# Shaping a minibinder against a DUF2750 protein

A tryptophan, with its broad indole ring and single hydrogen-bond donor, was the most distinctive residue at our site. It belonged to a DUF2750 domain-containing protein from Thalassospira, and our sequence may cover just one domain of that protein.

Here is the target: MSKPLNPEQCPKQSARYQSFVVRAAQWEGFWGLYHNGWLLHTSGGQTFCPVFARREDAQSWGASIQTNHVPVPITLVDAIEHIVPDWQANGVMAGVSPTPALAPVLIAPDEFAQDLLSALKSALNGNKS

And here is the 63-residue starting minibinder: SAARRMTRDERLAELIELLEERFKRSGDREAFRIYRELRKRYRRRGSLILFLGGRIMIVRRAA

Backbone model:
């Protein structure tokens, strides 16, 4: 095994992130928080857009920060066509699966899009990529 | 990786191919036939047909 196997040093190897991309690929979509635009959150000088595998997770986190934004589904097509390019143009990270107790997994927009496609390809081929 | 420096349009094309193959392999030939017919009908209007949560959905382009 020549690959790095330390999940804490590689955010894309976290169980939360991998669970998100697998489920989003299976569902062909995921959830964001919306109210006249997608919620953006800044922490530690980093701006991210929170995204969630389940509606209930979006609702719980939104309540924990007392936002008026509500859960709205995002298709993989809309994500690739519009949302990820908009994040990239505005310096916004994907903030994957925050909870009231856990910070989001921060992923660059280009990597987020690539990982969704790879998860769908893996599910189709029965292999991880 | 170099294989992943895709444009938006290239990513969309790959996504559509992957979703189409997924429908094909589902074994539901009637759903695949319906998907192909809807894709042909809505191609010009920028709509896509997606399989979300096991259901066929028609999604307008600019949501």
């Amino acid at each position: 095994m020549s690959k790095p196997l330390n999940p804490e040093q590689c955010p894309k190897q976290s169980a939360r992130y991998q669970s998100f991309v697998v489920r989003a690929a299976q569902w062909e979509g995921f959830w964001g928080l919306y109210h006249n635009g997608w919620l953006l959150h800044t922490s530690g000088g980093q701006t991210f857009c929170p995204v969630f595998a389940r509606r209930e997770d979006a609702q719980s986190w939104g309540a924990s920060i007392q936002t008026n934004h509500v859960p709205v589904p995002i298709t993989l097509v809309d994500a690739i066509e519009h949302i990820v390019p908009d994040w990239q143009a505005n310096g916004v990270m994907a903030g994957v699966s925050p909870t009231p107790a856990l910070a989001p997994v921060l992923i660059a927009p280009d990597e987020f899009a690539q990982d969704l496609l790879s998860a769908l390809k893996s599910a189709l081929n029965g292999n991880k990529s | 990786s170099a294989a992943r420096r895709m444009t938006r349009d290239e990513r969309l094309a790959e996504l559509i191919e992957l979703l189409e193959e997924r429908f094909k392999r589902s074994g539901d030939r009637e759903a695949f036939r319906i998907y192909r017919e809807l894709r042909k009908r809505y191609r010009r209007r920028g709509s896509l047909i997606l399989f979300l949560g096991g259901r066929i959905m028609i999604v307008r382009r600019a949501a």

All the structures and binding effects came from computation, with nothing measured in the laboratory. A script chose the mutations, and each variant was built on the running best and compared with it.

## 1. Arg11Lys/Leu48Trp

With Arg11Lys/Leu48Trp, the modelled interface improved, and this became the running best. The starting design had no reliable placement on the target. Now Lys11, in the binder's first helix, formed a salt bridge with target Asp110 and lay against Ala113 and Leu117. Lysine plausibly suited this spot, offering a charged tip to the acid and a hydrocarbon stem to its neighbors. Trp48, in the first strand, made no lasting contact, although we could not separate the two mutations' effects.

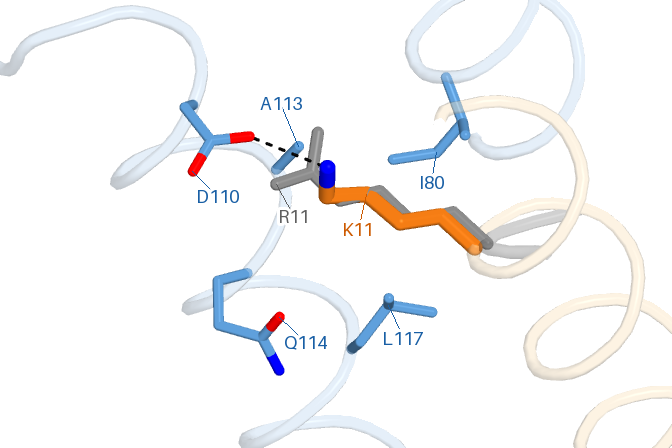
Arg11Lys near target Asp110, Ala113 and Leu117, with the old side chain gray, the new one orange and target residues blue. Only one of the repeated predictions is pictured each time, with dashes for its possible hydrogen bonds; the text counts only contacts that most of the models share.

## 2. Glu37Arg

Glu37Arg left predicted affinity about the same and was not kept. It reversed a charge in the binder's second helix, but neither side chain held a contact with the target, which probably explained the indifference.

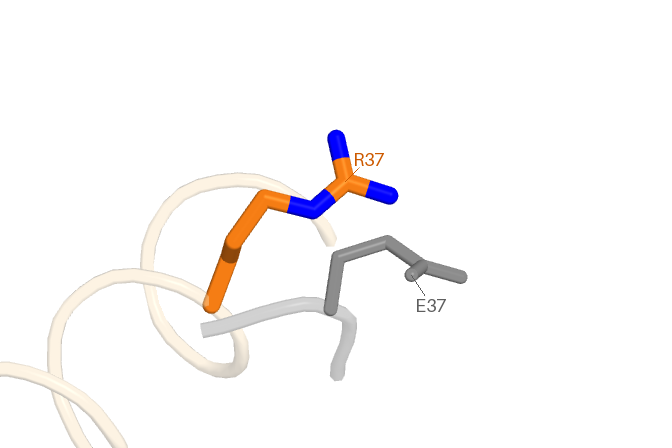
Glu37Arg, with no target residue near enough to draw.

## 3. Arg60Lys

The modelled interface was no better or worse for Arg60Lys, so the running best stood. In the binder's second strand, Arg60 had only grazed target Glu81, and lysine gave up that touch. Elsewhere, binder Arg22 took up packing against target Leu124 as Arg25 lost it.

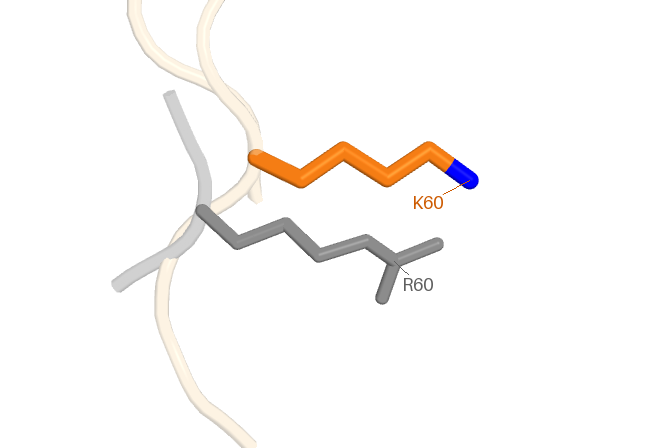
Arg60Lys, shown without target residues because none lay close enough.

## 4. Arg8Lys/Leu19Ala/Arg25Glu

Predicted affinity was far lower for Arg8Lys/Leu19Ala/Arg25Glu, which we left behind. The binder no longer had a dependable pose. Along its first helix, Arg8 had rested on target Glu81 and Pro85, Leu19 on Glu28 and Leu120, and Arg25 on Leu124, whose backbone it also hydrogen-bonded. Alanine removed most of a packing side chain, and glutamate could not donate that bond. Any of the three changes might have mattered.

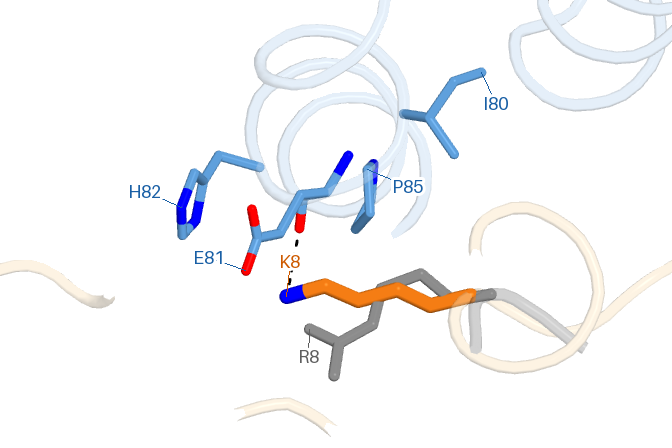
Arg8Lys beside target Ile80, Glu81, His82 and Pro85.

## 5. Leu12Phe/Phe23His

Leu12Phe/Phe23His gave higher predicted affinity, and both mutations went forward. In the first helix, Leu12 had packed against target Ile80 and Glu81, while Phe12 retained only Glu81. Farther along, Phe23 had made no stable contact, but His23 hydrogen-bonded to target Glu28. A histidine ring can donate to a carboxylate, as phenylalanine cannot, so this was an appealing explanation, though it was never tested alone.

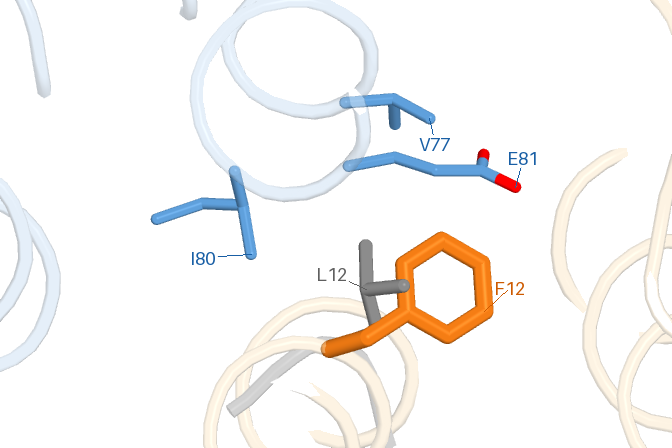
Leu12Phe with target Val77, Ile80 and Glu81.

## 6. Ala63Gln

Ala63Gln made no real difference to predicted affinity and was set aside. The pose shifted, but neither alanine nor glutamine at the binder's C-terminus engaged the target consistently.

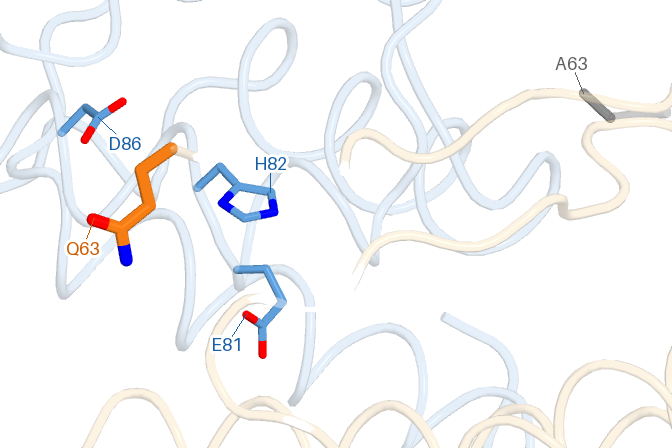
Ala63Gln near target Glu81, His82 and Asp86, with the old binder laid onto the new pose.

## 7. Arg4Val

With Arg4Val, the modelled interface was essentially unchanged, and the running best stayed. This position in the binder's N-terminal loop had no regular target partner before or after, so its charge seemed dispensable.

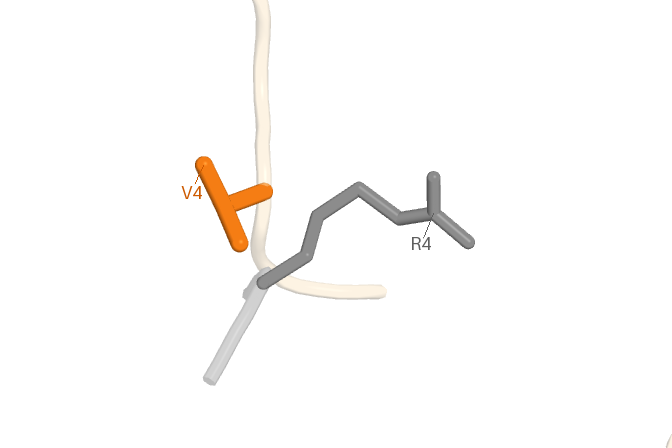
Arg4Val, with no target residue within drawing distance.

## 8. Arg22Ala/Arg25Leu

The modelled interface deteriorated sharply with Arg22Ala/Arg25Leu, and the pair was dropped. Both arginines had reached out from the first helix. Arg22 had formed a salt bridge with target Glu28 and a hydrogen bond to the backbone of Ala25, while Arg25 had packed on target Leu124 and bonded to its backbone. Neither replacement side chain could supply these polar links, which may be why no convincing pose remained.

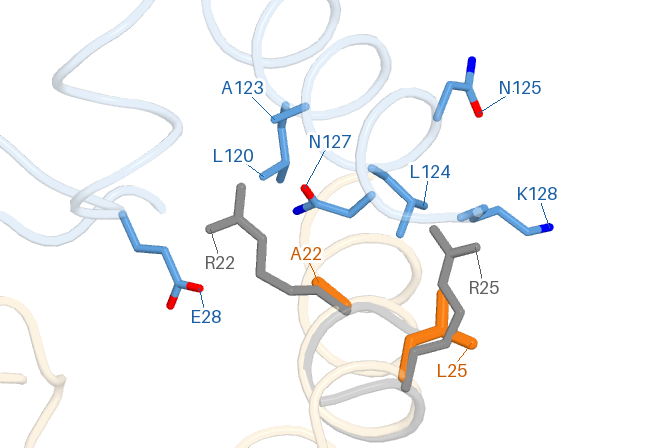
Arg22Ala/Arg25Leu facing target Glu28, Leu120, Ala123 and Leu124.

## 9. Ala2Ser/Lys11Leu/Ile16Ala

Ala2Ser/Lys11Leu/Ile16Ala brought much lower predicted affinity and was discarded. The model could no longer place the binder with confidence. Ala2, in the N-terminal loop, had been free of the target, and Ile16, in the first helix, had only brushed target Val77. The natural suspect was Lys11Leu, since leucine might cover target Ala113 and Leu117 but could not pair with Asp110. Shrinking Ile16 might also have loosened the binder's own fold.

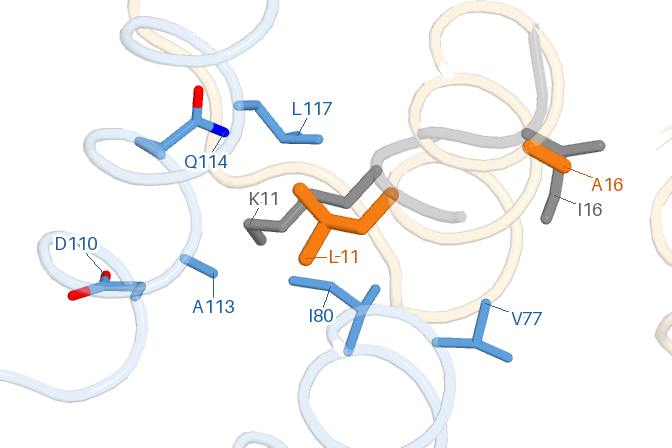
Lys11Leu/Ile16Ala near target Val77, Asp110, Ala113 and Leu117.

## 10. Leu19Arg/Glu21Lys/Arg22Tyr

For Leu19Arg/Glu21Lys/Arg22Tyr, predicted affinity was again far lower, and the running best held. No trustworthy pose emerged. In the first helix, Leu19Arg put a charge where leucine had met target Leu120 and Glu28, and Glu21Lys reversed one beside Leu124. Arg22Tyr removed the salt bridge partner of target Glu28. The new arginine at 19 evidently did not make up for these changes.

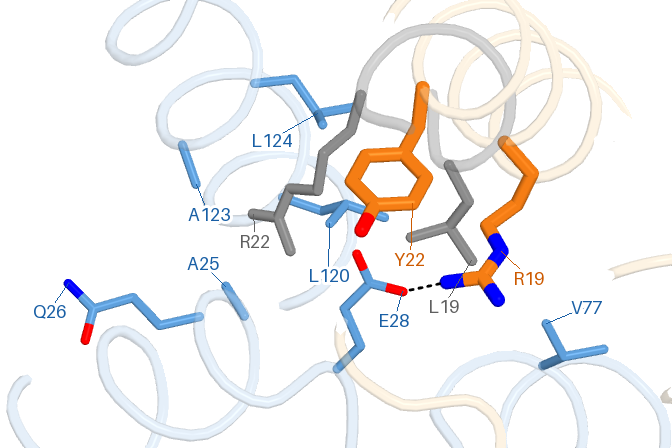
Arg22Tyr and Leu19Arg among target Ala25, Gln26, Glu28 and Leu120.

## 11. Leu15Phe/Leu19Phe

Leu15Phe/Leu19Phe caused a severe deterioration of the modelled interface and was not retained. In the middle of the first helix, Leu15 had nestled among target Leu76, Val77, Ile80 and Leu117, with Leu19 one turn along against Glu28 and Leu120. Phenylalanine kept the hydrophobic character, yet the pose became uncertain. Perhaps one or both rigid rings were too bulky for the space.

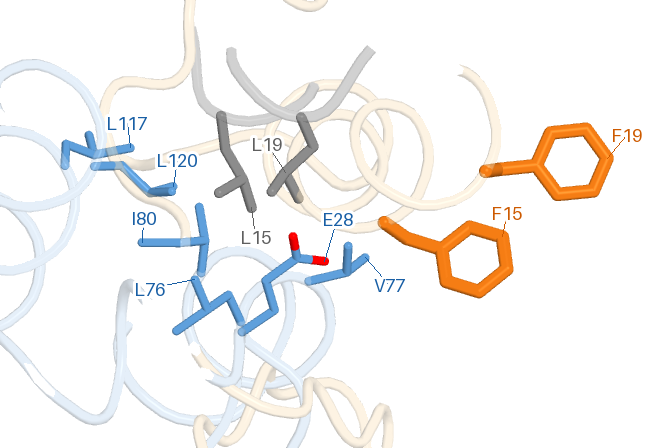
Leu15Phe/Leu19Phe laid onto the earlier design's pose, near target Leu76, Val77, Ile80, Leu117 and Leu120.

## 12. Ala62Pro

Ala62Pro improved the modelled interface and became the running best. Alanine, in the binder's C-terminal loop, had made no persistent contact, whereas proline packed against target Tyr34, Val70 and Val72. Its nonpolar ring plausibly suited that patch while stiffening the tail. The pose also shifted, so the benefit may have been spread out: binder Phe12 reached target Ile80, Arg22 reached Leu124, and Tyr35 hydrogen-bonded to Thr75.

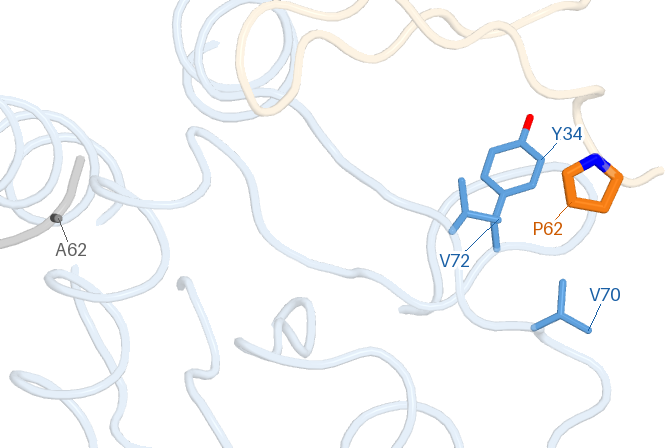
Ala62Pro against target Tyr34, Val70 and Val72, with the old binder laid onto the new pose.

## 13. Leu19Val

Predicted affinity was far lower with Leu19Val, so leucine stayed. Valine still touched target Glu28 and Leu120, but the binder's second helix lost contacts. Tyr35 gave up its hydrogen bond to target Thr75, and Arg39 lost both its packing on Val77 and its salt bridge with Asp78.

This variant isolated position 19. Alongside the alanine, arginine and phenylalanine variants, it suggested that leucine's particular size and shape helped seat the binder.

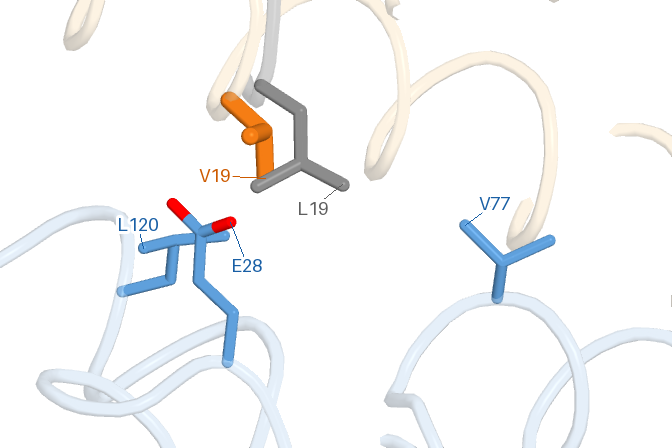
Leu19Val with target Glu28, Val77 and Leu120.

## 14. Arg5Tyr/Arg22Met/Arg39Tyr

Under Arg5Tyr/Arg22Met/Arg39Tyr, the modelled interface deteriorated badly, and nothing was carried forward. Each arginine had formed salt bridges with the target: Arg5, in the N-terminal loop, with Asp110; Arg22, in the first helix, with Glu28; and Arg39, in the second, with Asp78 and Glu81. Neutral replacements could preserve none of these, and the binder found no settled pose. We could not tell which loss counted most.

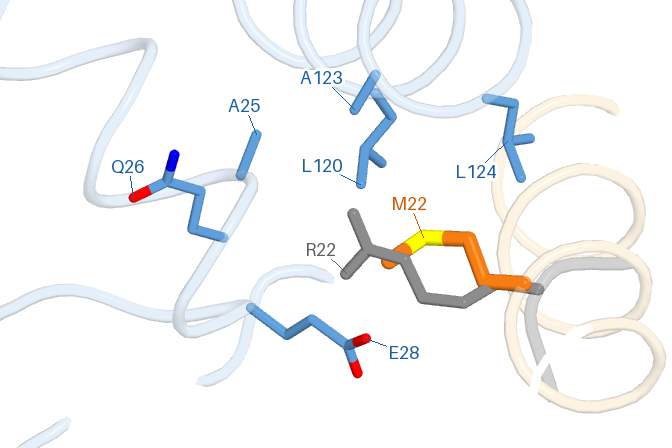
Arg22Met near target Ala25, Gln26, Glu28 and Leu124.

## 15. Leu50Tyr

Leu50Tyr yielded higher predicted affinity and was adopted. In the binder's first strand, leucine had packed on target Pro73 and Thr75. Tyrosine kept both contacts and added a hydrogen bond to the backbone of Pro73, although binder Arg22 lost its packing on target Leu124. A ring tipped with a hydroxyl seemed well matched to a strand offering both a packing surface and an available backbone group.

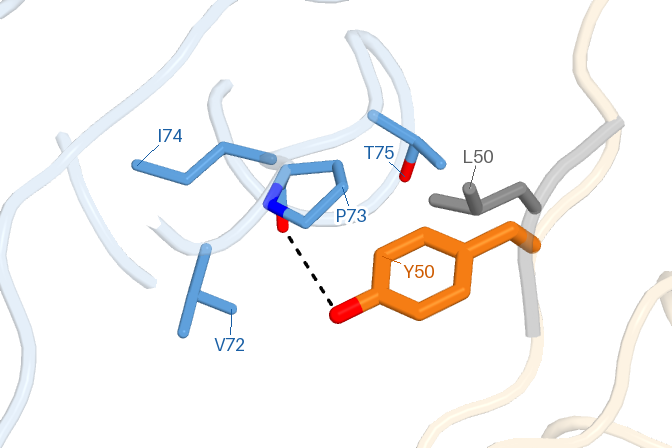
Leu50Tyr along target Val72, Pro73, Ile74 and Thr75.

## 16. Arg39Phe

With Arg39Phe, predicted affinity was much lower, and the running best was unchanged. This second-helix arginine had packed on target Val77 and formed salt bridges with Asp78 and Glu81. Phenylalanine lay against Val77, Asp78 and His82, while binder Arg43 picked up a bridge to Asp78. At target Leu124, binder Leu18 and Arg22 replaced Glu21. In this setting, the new contacts apparently did not repay what was lost.

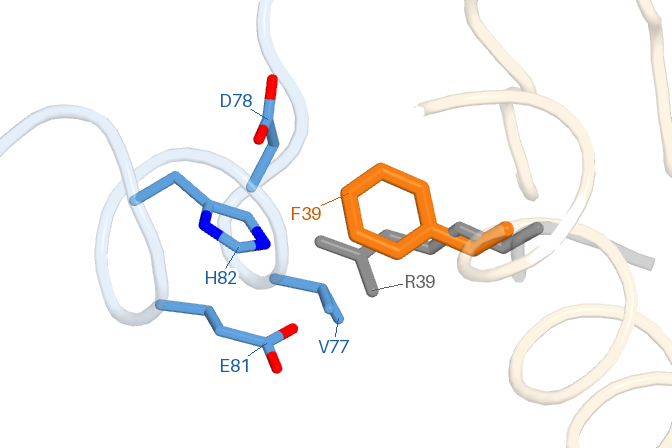
Arg39Phe facing target Val77, Asp78, Glu81 and His82.

## 17. Arg39Phe/Ile49Val/Ala63Gln

Arg39Phe/Ile49Val/Ala63Gln improved the modelled interface, and all three entered the running best. Phe39 made the same contacts as in the previous variant, and Arg43 again paired with target Asp78. In the first strand, Val49 just grazed target Thr75, where isoleucine had made no firm contact. Gln63 lost the backbone hydrogen bond that alanine had by then formed with target His35, and binder Arg61 left Tyr34.

These contacts did not explain the reversal. One or both companion mutations changed the outcome, so losing the charge at 39 was not always costly.

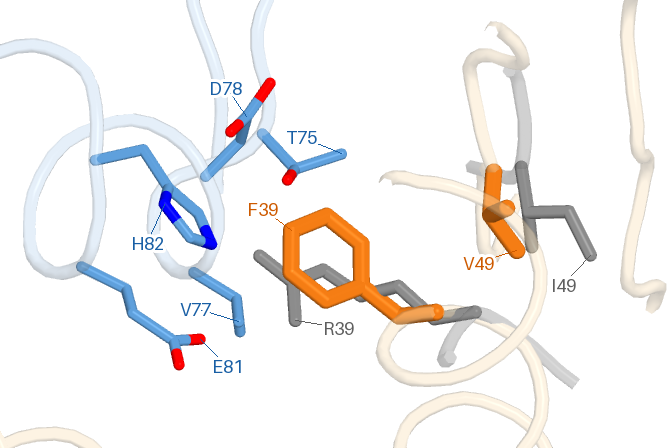
Arg39Phe/Ile49Val near target Thr75, Val77, Asp78, Glu81 and His82.

## 18. Arg36Leu/Arg44Asp/Gly53Asp

Predicted affinity was higher for Arg36Leu/Arg44Asp/Gly53Asp, which became the running best. None of the old residues had held a target contact. Leu36, in the second helix, now packed on target Val77, a natural nonpolar pairing. In the loops, Asp44 lightly touched target His82, and Asp53 lay against Trp27 and hydrogen-bonded to it, presumably through the indole NH. Binder Arg22 also gained a bond to the backbone of target Gln26. No single mutation could claim the credit.

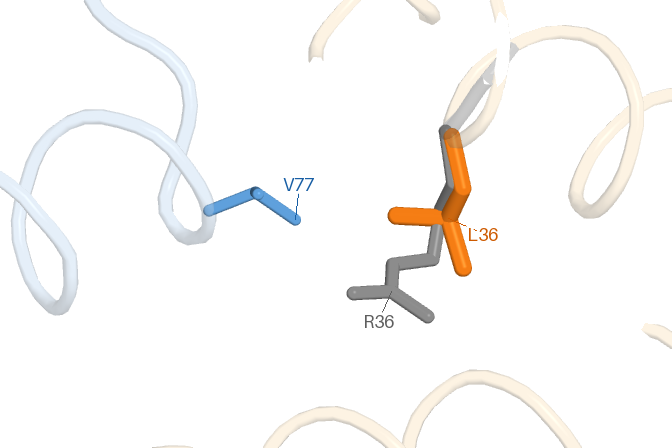
Arg36Leu beside target Val77.

## 19. Leu52Pro

The modelled interface deteriorated drastically with Leu52Pro, and leucine was kept. In the binder's first strand, it had packed on target Trp27 and Thr75. Proline has less reach and no backbone NH, so it probably weakened that packing and disturbed the strand. No credible pose survived.

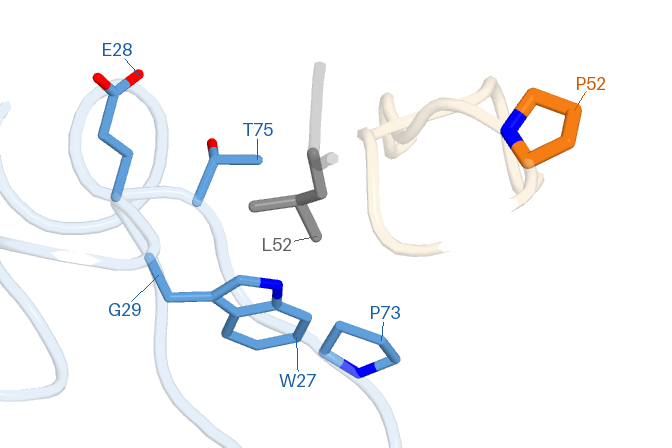
Leu52Pro laid onto the earlier design's pose, near target Trp27, Glu28, Pro73 and Thr75.

## What this target wanted

The overall best was variant 18, with a confidently modelled interface and far higher predicted affinity than the start.

Its sequence was: SAARRMTRDEKFAELIELLEERHKRSGDREAFRIYLELFKRYRDRGSWVYFLDGRIMIVRRPQ

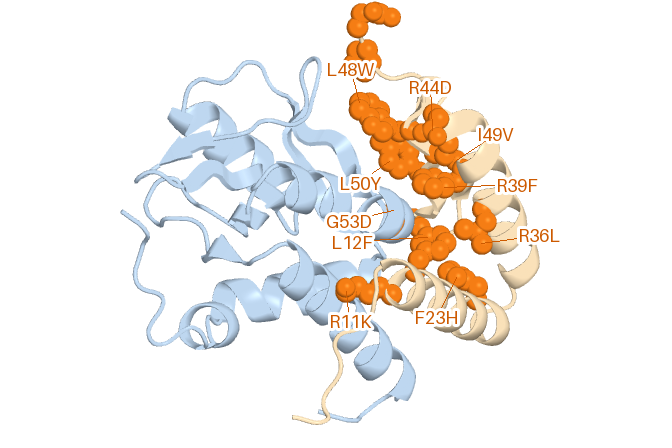
The final complex, with the target pale blue, the binder pale orange and side chains that differ from the start as orange spheres.

The predictions favored a nonpolar center bordered by polar links. On the binder's first helix, Phe12, Leu15, Leu18 and Leu19 covered the surface formed by target Leu76, Val77, Ile80, Leu117 and Leu120. Around them, the models favored positive charges and hydrogen-bond donors: binder Arg5 and Lys11 for target Asp110, Arg22 and His23 for Glu28, and Arg22 and Arg25 for backbone groups. Binder Glu14 supplied a negative partner for target Lys121.

On the second helix, Tyr35, Leu36 and Phe39 gathered around target Val77, and Arg43 paired with Asp78, though Phe39 was favored only with accompanying mutations. The strand and loops added rings and polar tips: binder Trp48 and Pro62 on target Tyr34, Tyr50 on Pro73 and Thr75, and Leu52 and Asp53 on Trp27.

The clearest things to avoid, according to the predictions, were valine in place of binder Leu19 and proline at 52. Combined mutations also argued against enlarging the central leucines or removing the positive charges at 11, 22 and 25. Above all, the models favored keeping that closely fitted center and giving the polar groups around it matching partners.